The target is a tetratricopeptide repeat protein from Streptomyces.

Target sequence: MKDSVNAATGRAWLACDQPARAVPFLRSRVEATAPAYPRDHLYAVLDLADTVHQCGDGDQARELLDQAEGLIGTVNSQRMVHRFDALSSAVAAA

Starting binder: MDAEELKRRFREAIETGDPGLSPEELELLLVDLSLLAGPEVVIDLVLEYLESSDPEIKRRAKSAFERFVAYLEANPELFREPVRRAQ

Co-folded model of the target and the binder:
């Protein structure tokens, strides 16, 4: 799938400690997963939010977390809820 | 050369640092592997080494990854689907 290339490339840039370079690939992943795949879409939104937060863009991170909040009820996963809560706290403290 | 042999050669070069392969030759291995097995297979293989705790392995993997991504961005049509050469 085309989305898998974007996800892997984004993860590889993050492993290189270059989150700004990951952003376009992770944004493409967000665009590719909505609305047909709500679990995949939530993962993509949280990955992008975390990444733009690492880049220092707190406004965009909060906007993405608002989107994730609307999605969290569509996945039955405590791990995703915990991830969402942790990232929301980190972004608020910045 | 098949996908498994290309992976083996890439792993040896990255893990040992002593294959006689230039960064350009490593890139070509990844390009060939991408044409045979798809670009996500290549990126997942390289990512395995980007996550290494060994700084020399990580450095070599980062160099190979940067070159492969530049090639992919310059040639997106070649990597959207394995076309695959009719031969």
């Amino acid at each position: 799938m085309k989305d898998s290339v974007n996800a892997a490339t984004g993860r590889a840039w993050l492993a290189c400690d270059q989150p700004a370079r990951a952003v376009p690939f992770l944004r493409s992943r967000v665009e590719a997963t909505a609305p047909a795949y709500p679990r995949d879409h939530l993962y993509a939104v949280l990955d992008l939010a975390d990444t733009v937060h690492q880049c220092g863009d707190g406004d965009q991170a909060r906007e993405l977390l608002d989107q994730a909040e609307g999605l969290i009820g569509t996945v039955n996963s405590q791990r995703m809820v915990h991830r969402f809560d942790a990232l929301s706290s980190a972004v608020a403290a910045a | 050369m098949d996908a498994e042999e290309l992976k083996r050669r890439f792993r040896e070069a990255i893990e040992t640092g002593d294959p006689g392969l230039s960064p350009e030759e490593l890139e070509l291995l990844l390009v060939d592997l991408s044409l045979l097995a798809g670009p996500e297979v290549v990126i997942d293989l390289v990512l395995e080494y980007l996550e290494s705790s060994d700084p020399e392995i990580k450095r070599r993997a980062k160099s190979a990854f940067e070159r492969f991504v530049a090639y992919l961005e310059a040639n997106p049509e070649l990597f959207r689907e394995p076309v695959r050469r009719a031969q």

All structures here are predicted, and every binding outcome is computed from them rather than measured.

## Round 1

The binder takes E to A at position 40 and V to F at position 69. E40 rests on target V5, and V69 on target W13. Applied to this binder, the pair is predicted to benefit binding, and the variant becomes the incumbent.

A40 only grazes V5, while F69 spans target T9, W13 and F25. Binder L47 gains target A8, E51 replaces D44 in the salt bridge to target R11, and E73 pairs with target R21. The ring's wider coverage is a plausible cause, though neither mutation is isolated.

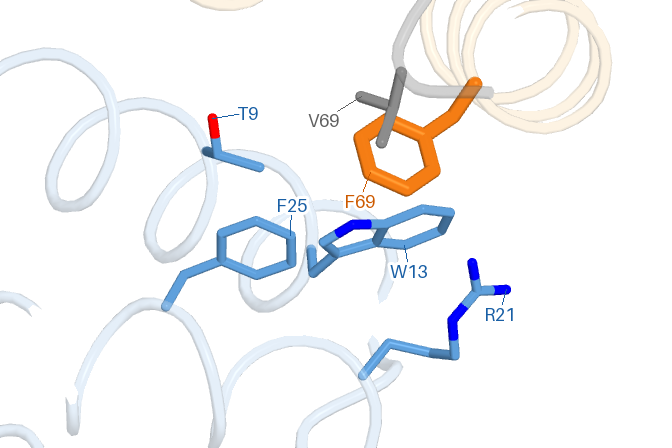
V to F at position 69 near target T9, W13, R21 and F25, with the old side chain gray, the new one orange and target residues blue. The close-ups each come from a single predicted structure, whose polar contacts are dashed; the text follows the consensus of the predictions, so the two can differ.

## Round 2

The mutation is K to Y at position 62, where the lysine lies against target C16. In this binder, it sharply reduces predicted binding. No reliable pose emerges, so contacts cannot explain the loss. The ring may fit poorly among its present neighbors.

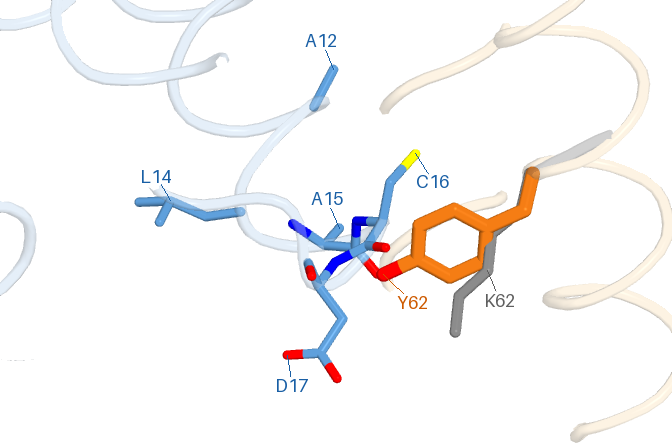
K to Y at position 62, overlaid on the earlier pose near target A15, C16 and D17.

## Round 3

This round combines L to M at position 47, L to H at 50, E to H at 66 and F to W at 79. The leucines together cover target A8, R11, A12 and C16. E66 touches target W13 and hydrogen-bonds to Q18, while F79 has no steady contact. The computed verdict is a large loss, with no trustworthy pose. A polar histidine may suit the A12 and C16 patch poorly.

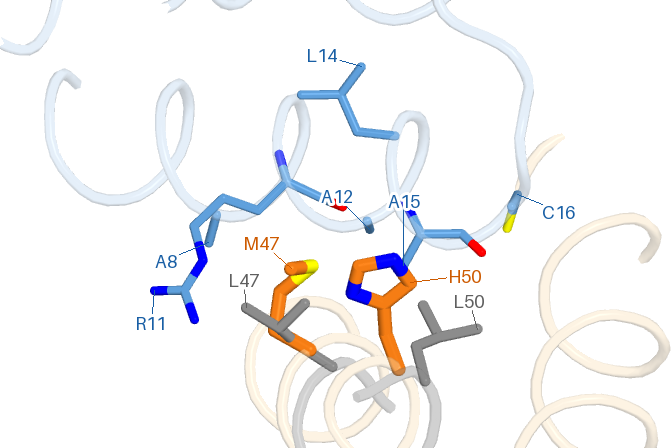
L to M at position 47 and L to H at 50, overlaid on the earlier pose near target R11, A12 and C16.

## Round 4

The mutations are L to I at position 50, which sits on target A12 and C16, and K to Y at 58, which brushes target A15. Together they are predicted to be detrimental to binding.

The pose shifts. I50 trades A12 for A15, Y58 hydrogen-bonds to the A15 backbone, and binder E81 reaches target K2, but L47 loses target A8. The new contacts apparently fail to repay the lost packing.

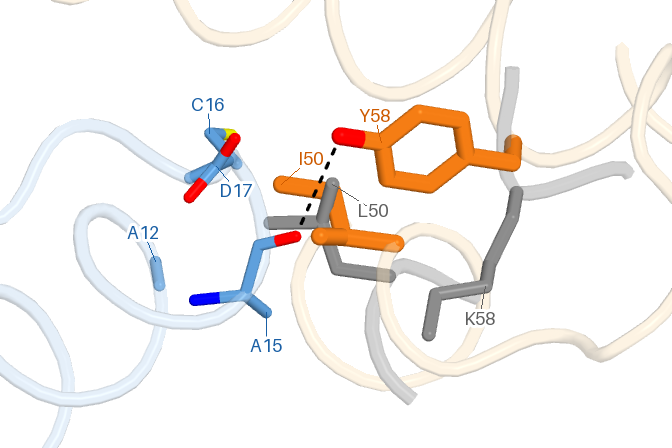
L to I at position 50 and K to Y at 58, near target A12, A15 and C16.

## Round 5

Here F to N at position 69 comes with R to K at 80. F69 covers target T9, W13 and F25, and R80 has no lasting partner. The pair reduces predicted binding. N69 keeps only W13 and K80 stays free, which suggests that a small amide cannot replace the ring.

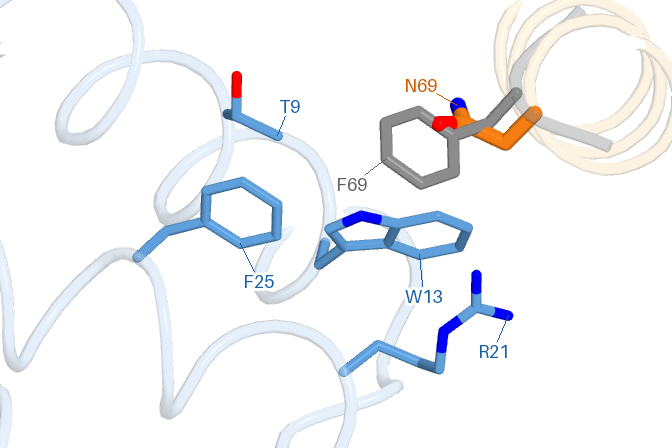
F to N at position 69, near target T9, W13 and F25.

## Round 6

The binder takes I to L at position 43, L to M at 50, F to Y at 65 and F to V at 69. The old residues collectively cover target A8, T9, A12, W13, C16 and F25. The modelled verdict is a heavy loss, and placement is uncertain. Reshaping so much hydrophobic surface at once probably spoils the fit.

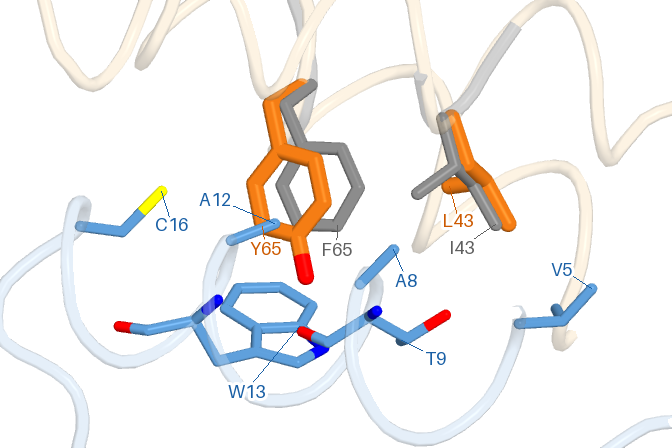
F to Y at position 65 and I to L at 43, overlaid on the earlier pose near target A8, T9, A12 and W13.

## Round 7

E to S at position 51 accompanies F to A at 79. E51 forms a salt bridge with target R11, and F79 has no regular contact. The combination is predicted to harm binding.

S51 loses the bridge, A79 skims target M1 and K2, and binder L50 adds target A15. The missing charge pair is a likely contributor.

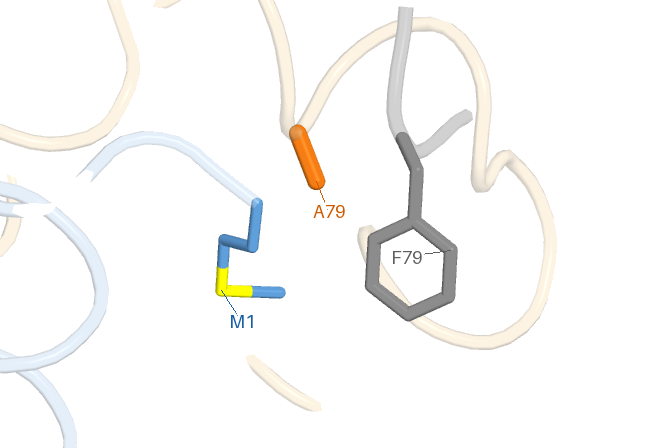
F to A at position 79, near target M1.

## Round 8

The mutations are L to I at position 50, F to Y at 65, E to L at 66 and F to Y at 69. The old residues meet target T9, A12, W13, C16, Q18 and F25. Predicted binding falls steeply, leaving no dependable pose. Burying tyrosine hydroxyls or losing E66's hydrogen bond to Q18 could each be costly.

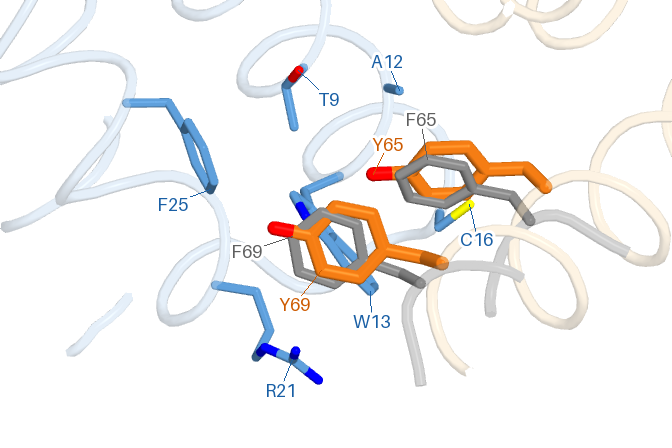
F to Y at positions 65 and 69, near target T9, A12, W13 and F25.

## Round 9

This round combines L to Q at position 30, K to Y at 62, F to W at 65 and N to H at 75. K62 touches target C16, F65 covers target A12, W13 and C16, and the other two lack steady contacts. The computed verdict is a gain, and all four mutations enter the incumbent.

In a shifted pose, Y62 keeps C16 and hydrogen-bonds to target Q18, while W65 covers T9, A12 and W13. Q30 and H75 remain unengaged. Binder P39 gains target V5, and F79 gains V5 and T9. Binder L47 loses A8 and A12, and E51 loses its bridge to R11. Since Y62 alone fares badly in round 2, it seems to depend on its companions, perhaps W65.

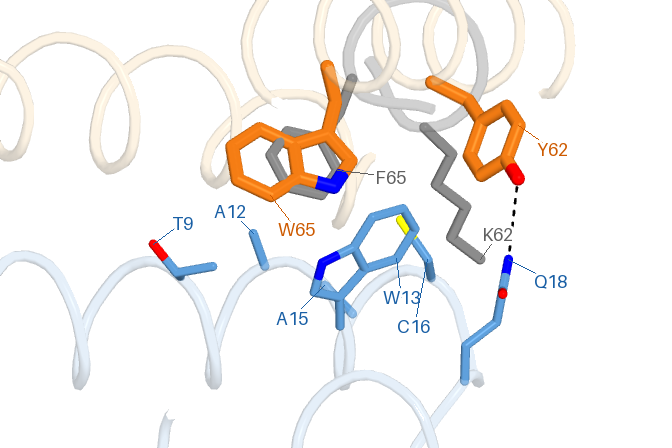
F to W at position 65 and K to Y at 62, near target T9, W13, C16 and Q18.

## Round 10

The mutation is V to I at position 83, a loop site without a stable target contact. It is predicted to be roughly neutral and is not kept. I83 also stays unengaged, so its extra carbon probably has nothing to bury against.

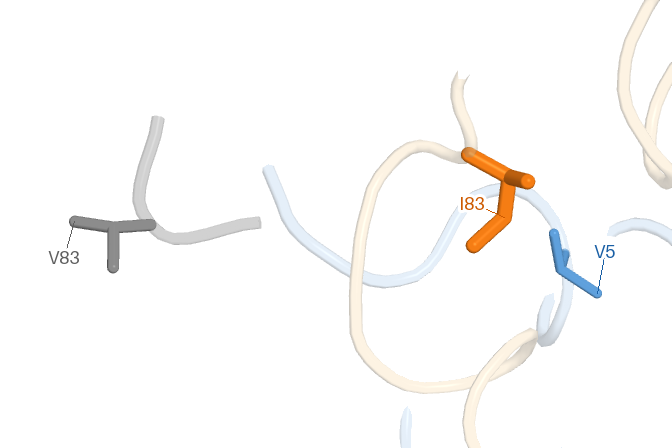
V to I at position 83 near target V5, with the old binder overlaid on the new pose.

## Round 11

D to W at position 44 comes with E to A at 81. In the incumbent, D44 bridges to target R11, though it lies near the like-charged target D3. E81 grazes target S4 and A32. The pair lowers predicted binding.

W44 lies against target A8 and R11, and A81 loses contact. Added bulk may be a poor exchange for the salt bridge.

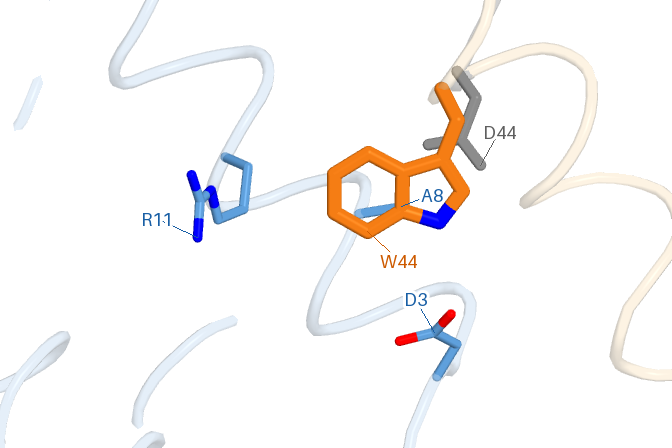
D to W at position 44, near target D3, A8 and R11.

## Round 12

The mutation is L to I at position 47, where the leucine now touches only target R11. The modelled verdict is a gain, and I47 joins the incumbent. It holds R11 and recovers target A12. Isoleucine branches nearer the backbone, which likely suits this snug spot beside a small alanine.

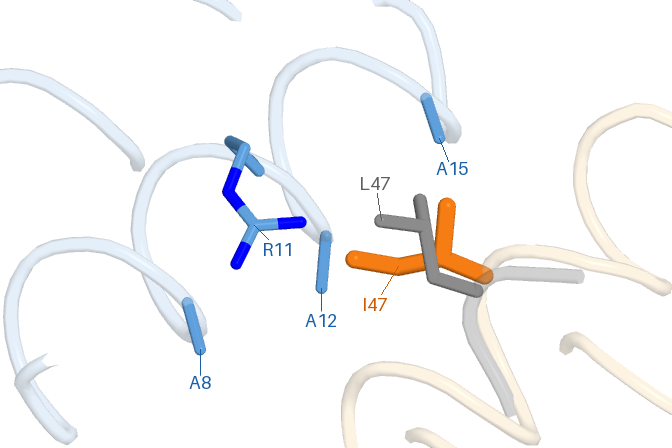
L to I at position 47, near target R11 and A12.

## Round 13

The binder takes A to M at position 40, W to Y at 65, F to L at 69 and L to W at 78. W65 and F69 together cover target T9, A12, W13 and F25. A40 skims target D3, V5 and A8, and L78 skims V5. The set is predicted to be strongly detrimental, with no credible pose. Shrinking both central aromatics may leave the W13 patch underfilled.

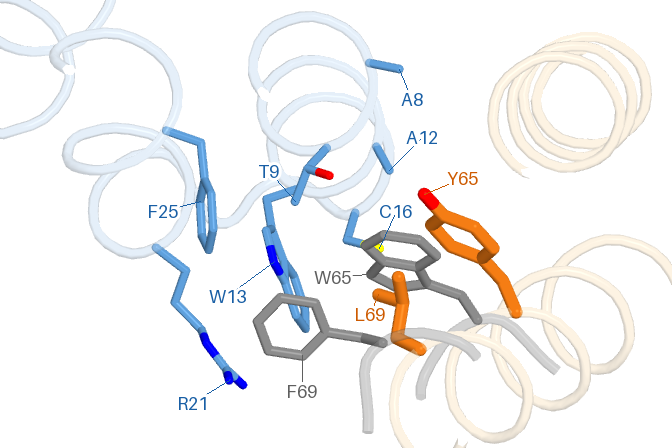
W to Y at position 65 and F to L at 69, overlaid on the earlier pose near target T9, W13 and F25.

## Round 14

The mutations are S to T at position 22, D to E at 44, Y to L at 62 and F to Q at 69. S22 is unengaged, D44 pairs with target R11, Y62 meets target C16 and Q18, and F69 covers target T9, W13 and F25. The set greatly reduces predicted binding.

T22 stays free and E44 keeps the bridge, but L62 only brushes C16 and Q69 retains just W13. As the pose moves, binder I43 loses T9 and F79 loses target N6. Removing both rings is the likeliest cause.

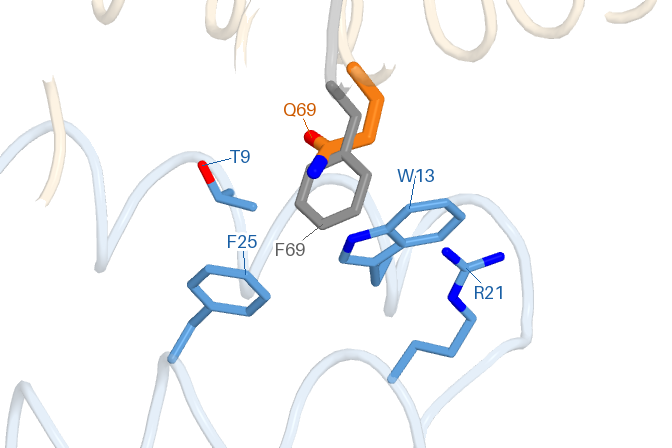
F to Q at position 69, near target T9, W13 and F25.

## Round 15

This round combines I to L at position 43, I to P at 47, L to N at 50 and F to Y at 79. The first three line the target helix from A8 to C16. F79 now rests on target V5, N6, T9 and F25, with a backbone hydrogen bond to N6. The computed verdict is a large loss, and the pose is unresolved. Proline may break the binder's third helix, which carries all of the first three sites.

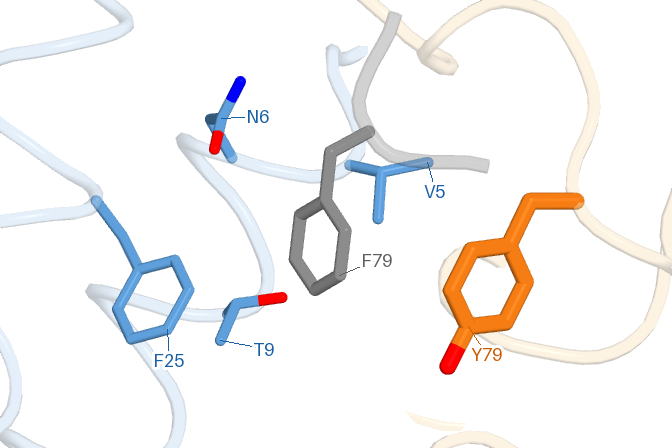
F to Y at position 79, overlaid on the earlier pose near target V5, N6, T9 and F25.

## Round 16

The binder takes I to V at position 43, F to K at 69, L to A at 72 and E to F at 81. I43 sits on target A8 and T9, F69 covers T9, W13 and F25, and L72 grazes T9. E81 hydrogen-bonds to target S4 and touches A32. The set is predicted to damage binding severely, and no firm pose results. Thinner packing around T9 and a charge at 69 are both suspects.

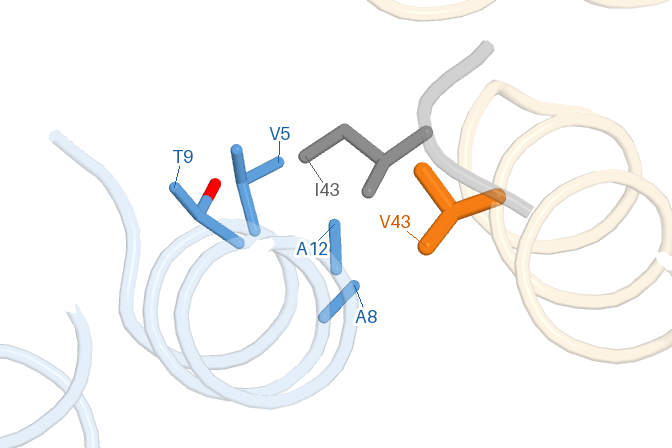
I to V at position 43, near target A8 and T9.

## Round 17

The mutation is F to K at position 79, whose ring contacts target V5, N6, T9 and F25. It weakens predicted binding. K79 keeps only V5 and loses the backbone hydrogen bond to N6. The ring probably both fills this patch and steadies the loop.

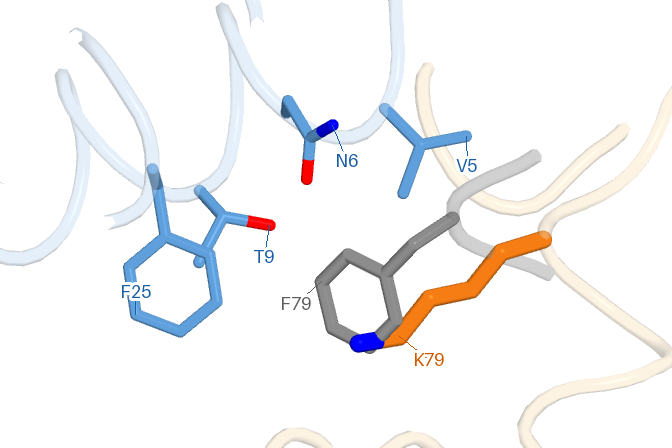
F to K at position 79, near target V5, N6, T9 and F25.

## Round 18

I to Q at position 47 accompanies W to I at 65. I47 touches target R11 and A12, and W65 covers target T9, A12 and W13. The modelled verdict is a steep loss, without a reliable pose. Both mutations plausibly erode hydrophobic cover over A12.

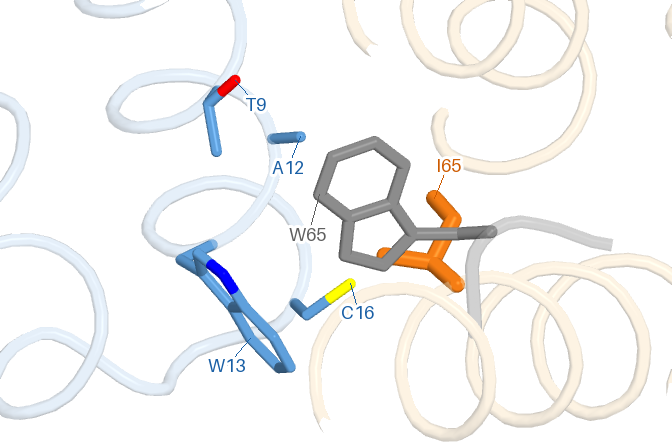
W to I at position 65, near target T9, A12 and W13.

## Round 19

The mutation is R to W at position 84, where the arginine has no consistent target partner. It is predicted to leave binding about the same, and the incumbent stands. W84 reaches target A34 and binder E81 gains a hydrogen bond to target N6, but these peripheral contacts seem to add little.

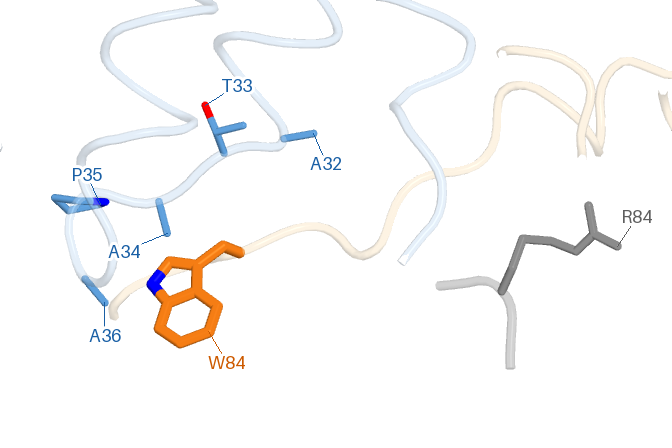
R to W at position 84 near target A32, A34 and P35, with the old binder overlaid on the new pose.

## What the predictions favor

The best design carries the mutations of rounds 1, 9 and 12. It has a confidently modelled interface and is predicted to bind far better than the start.

Final binder: MDAEELKRRFREAIETGDPGLSPEELELLQVDLSLLAGPAVVIDLVIEYLESSDPEIKRRAYSAWERFFAYLEAHPELFREPVRRAQ

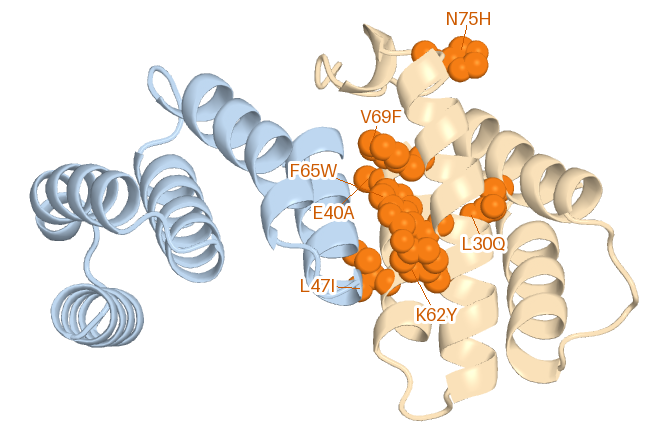
The final complex, with the target pale blue, the binder pale orange and side chains that differ from the start as orange spheres.

The predictions favor broad hydrophobic cover of the target helix from V5 to C16. On the binder's third helix, P39 meets V5, while aliphatic I43, I47 and L50 track target A8, A12 and A15. On the fourth, aromatic W65 and F69 cover target T9 and W13, with F69 reaching F25. Loop residue F79 adds a ring against target V5, N6, T9 and F25. Only I47 and F79 have support from single mutations at their final contacts, so the other preferences are less certain.

Polar contacts belong at the rim: an acid for target R11, supplied by D44, and hydrogen bonds from Y62 to target Q18 and from E81 to target S4. Y62 is favored only alongside the other round 9 mutations. The predictions argue against small or polar replacements for the rings, polar residues or proline in the aliphatic strip, and giving up the salt bridge. Extra bulk at binder positions 83 and 84 brings no predicted benefit.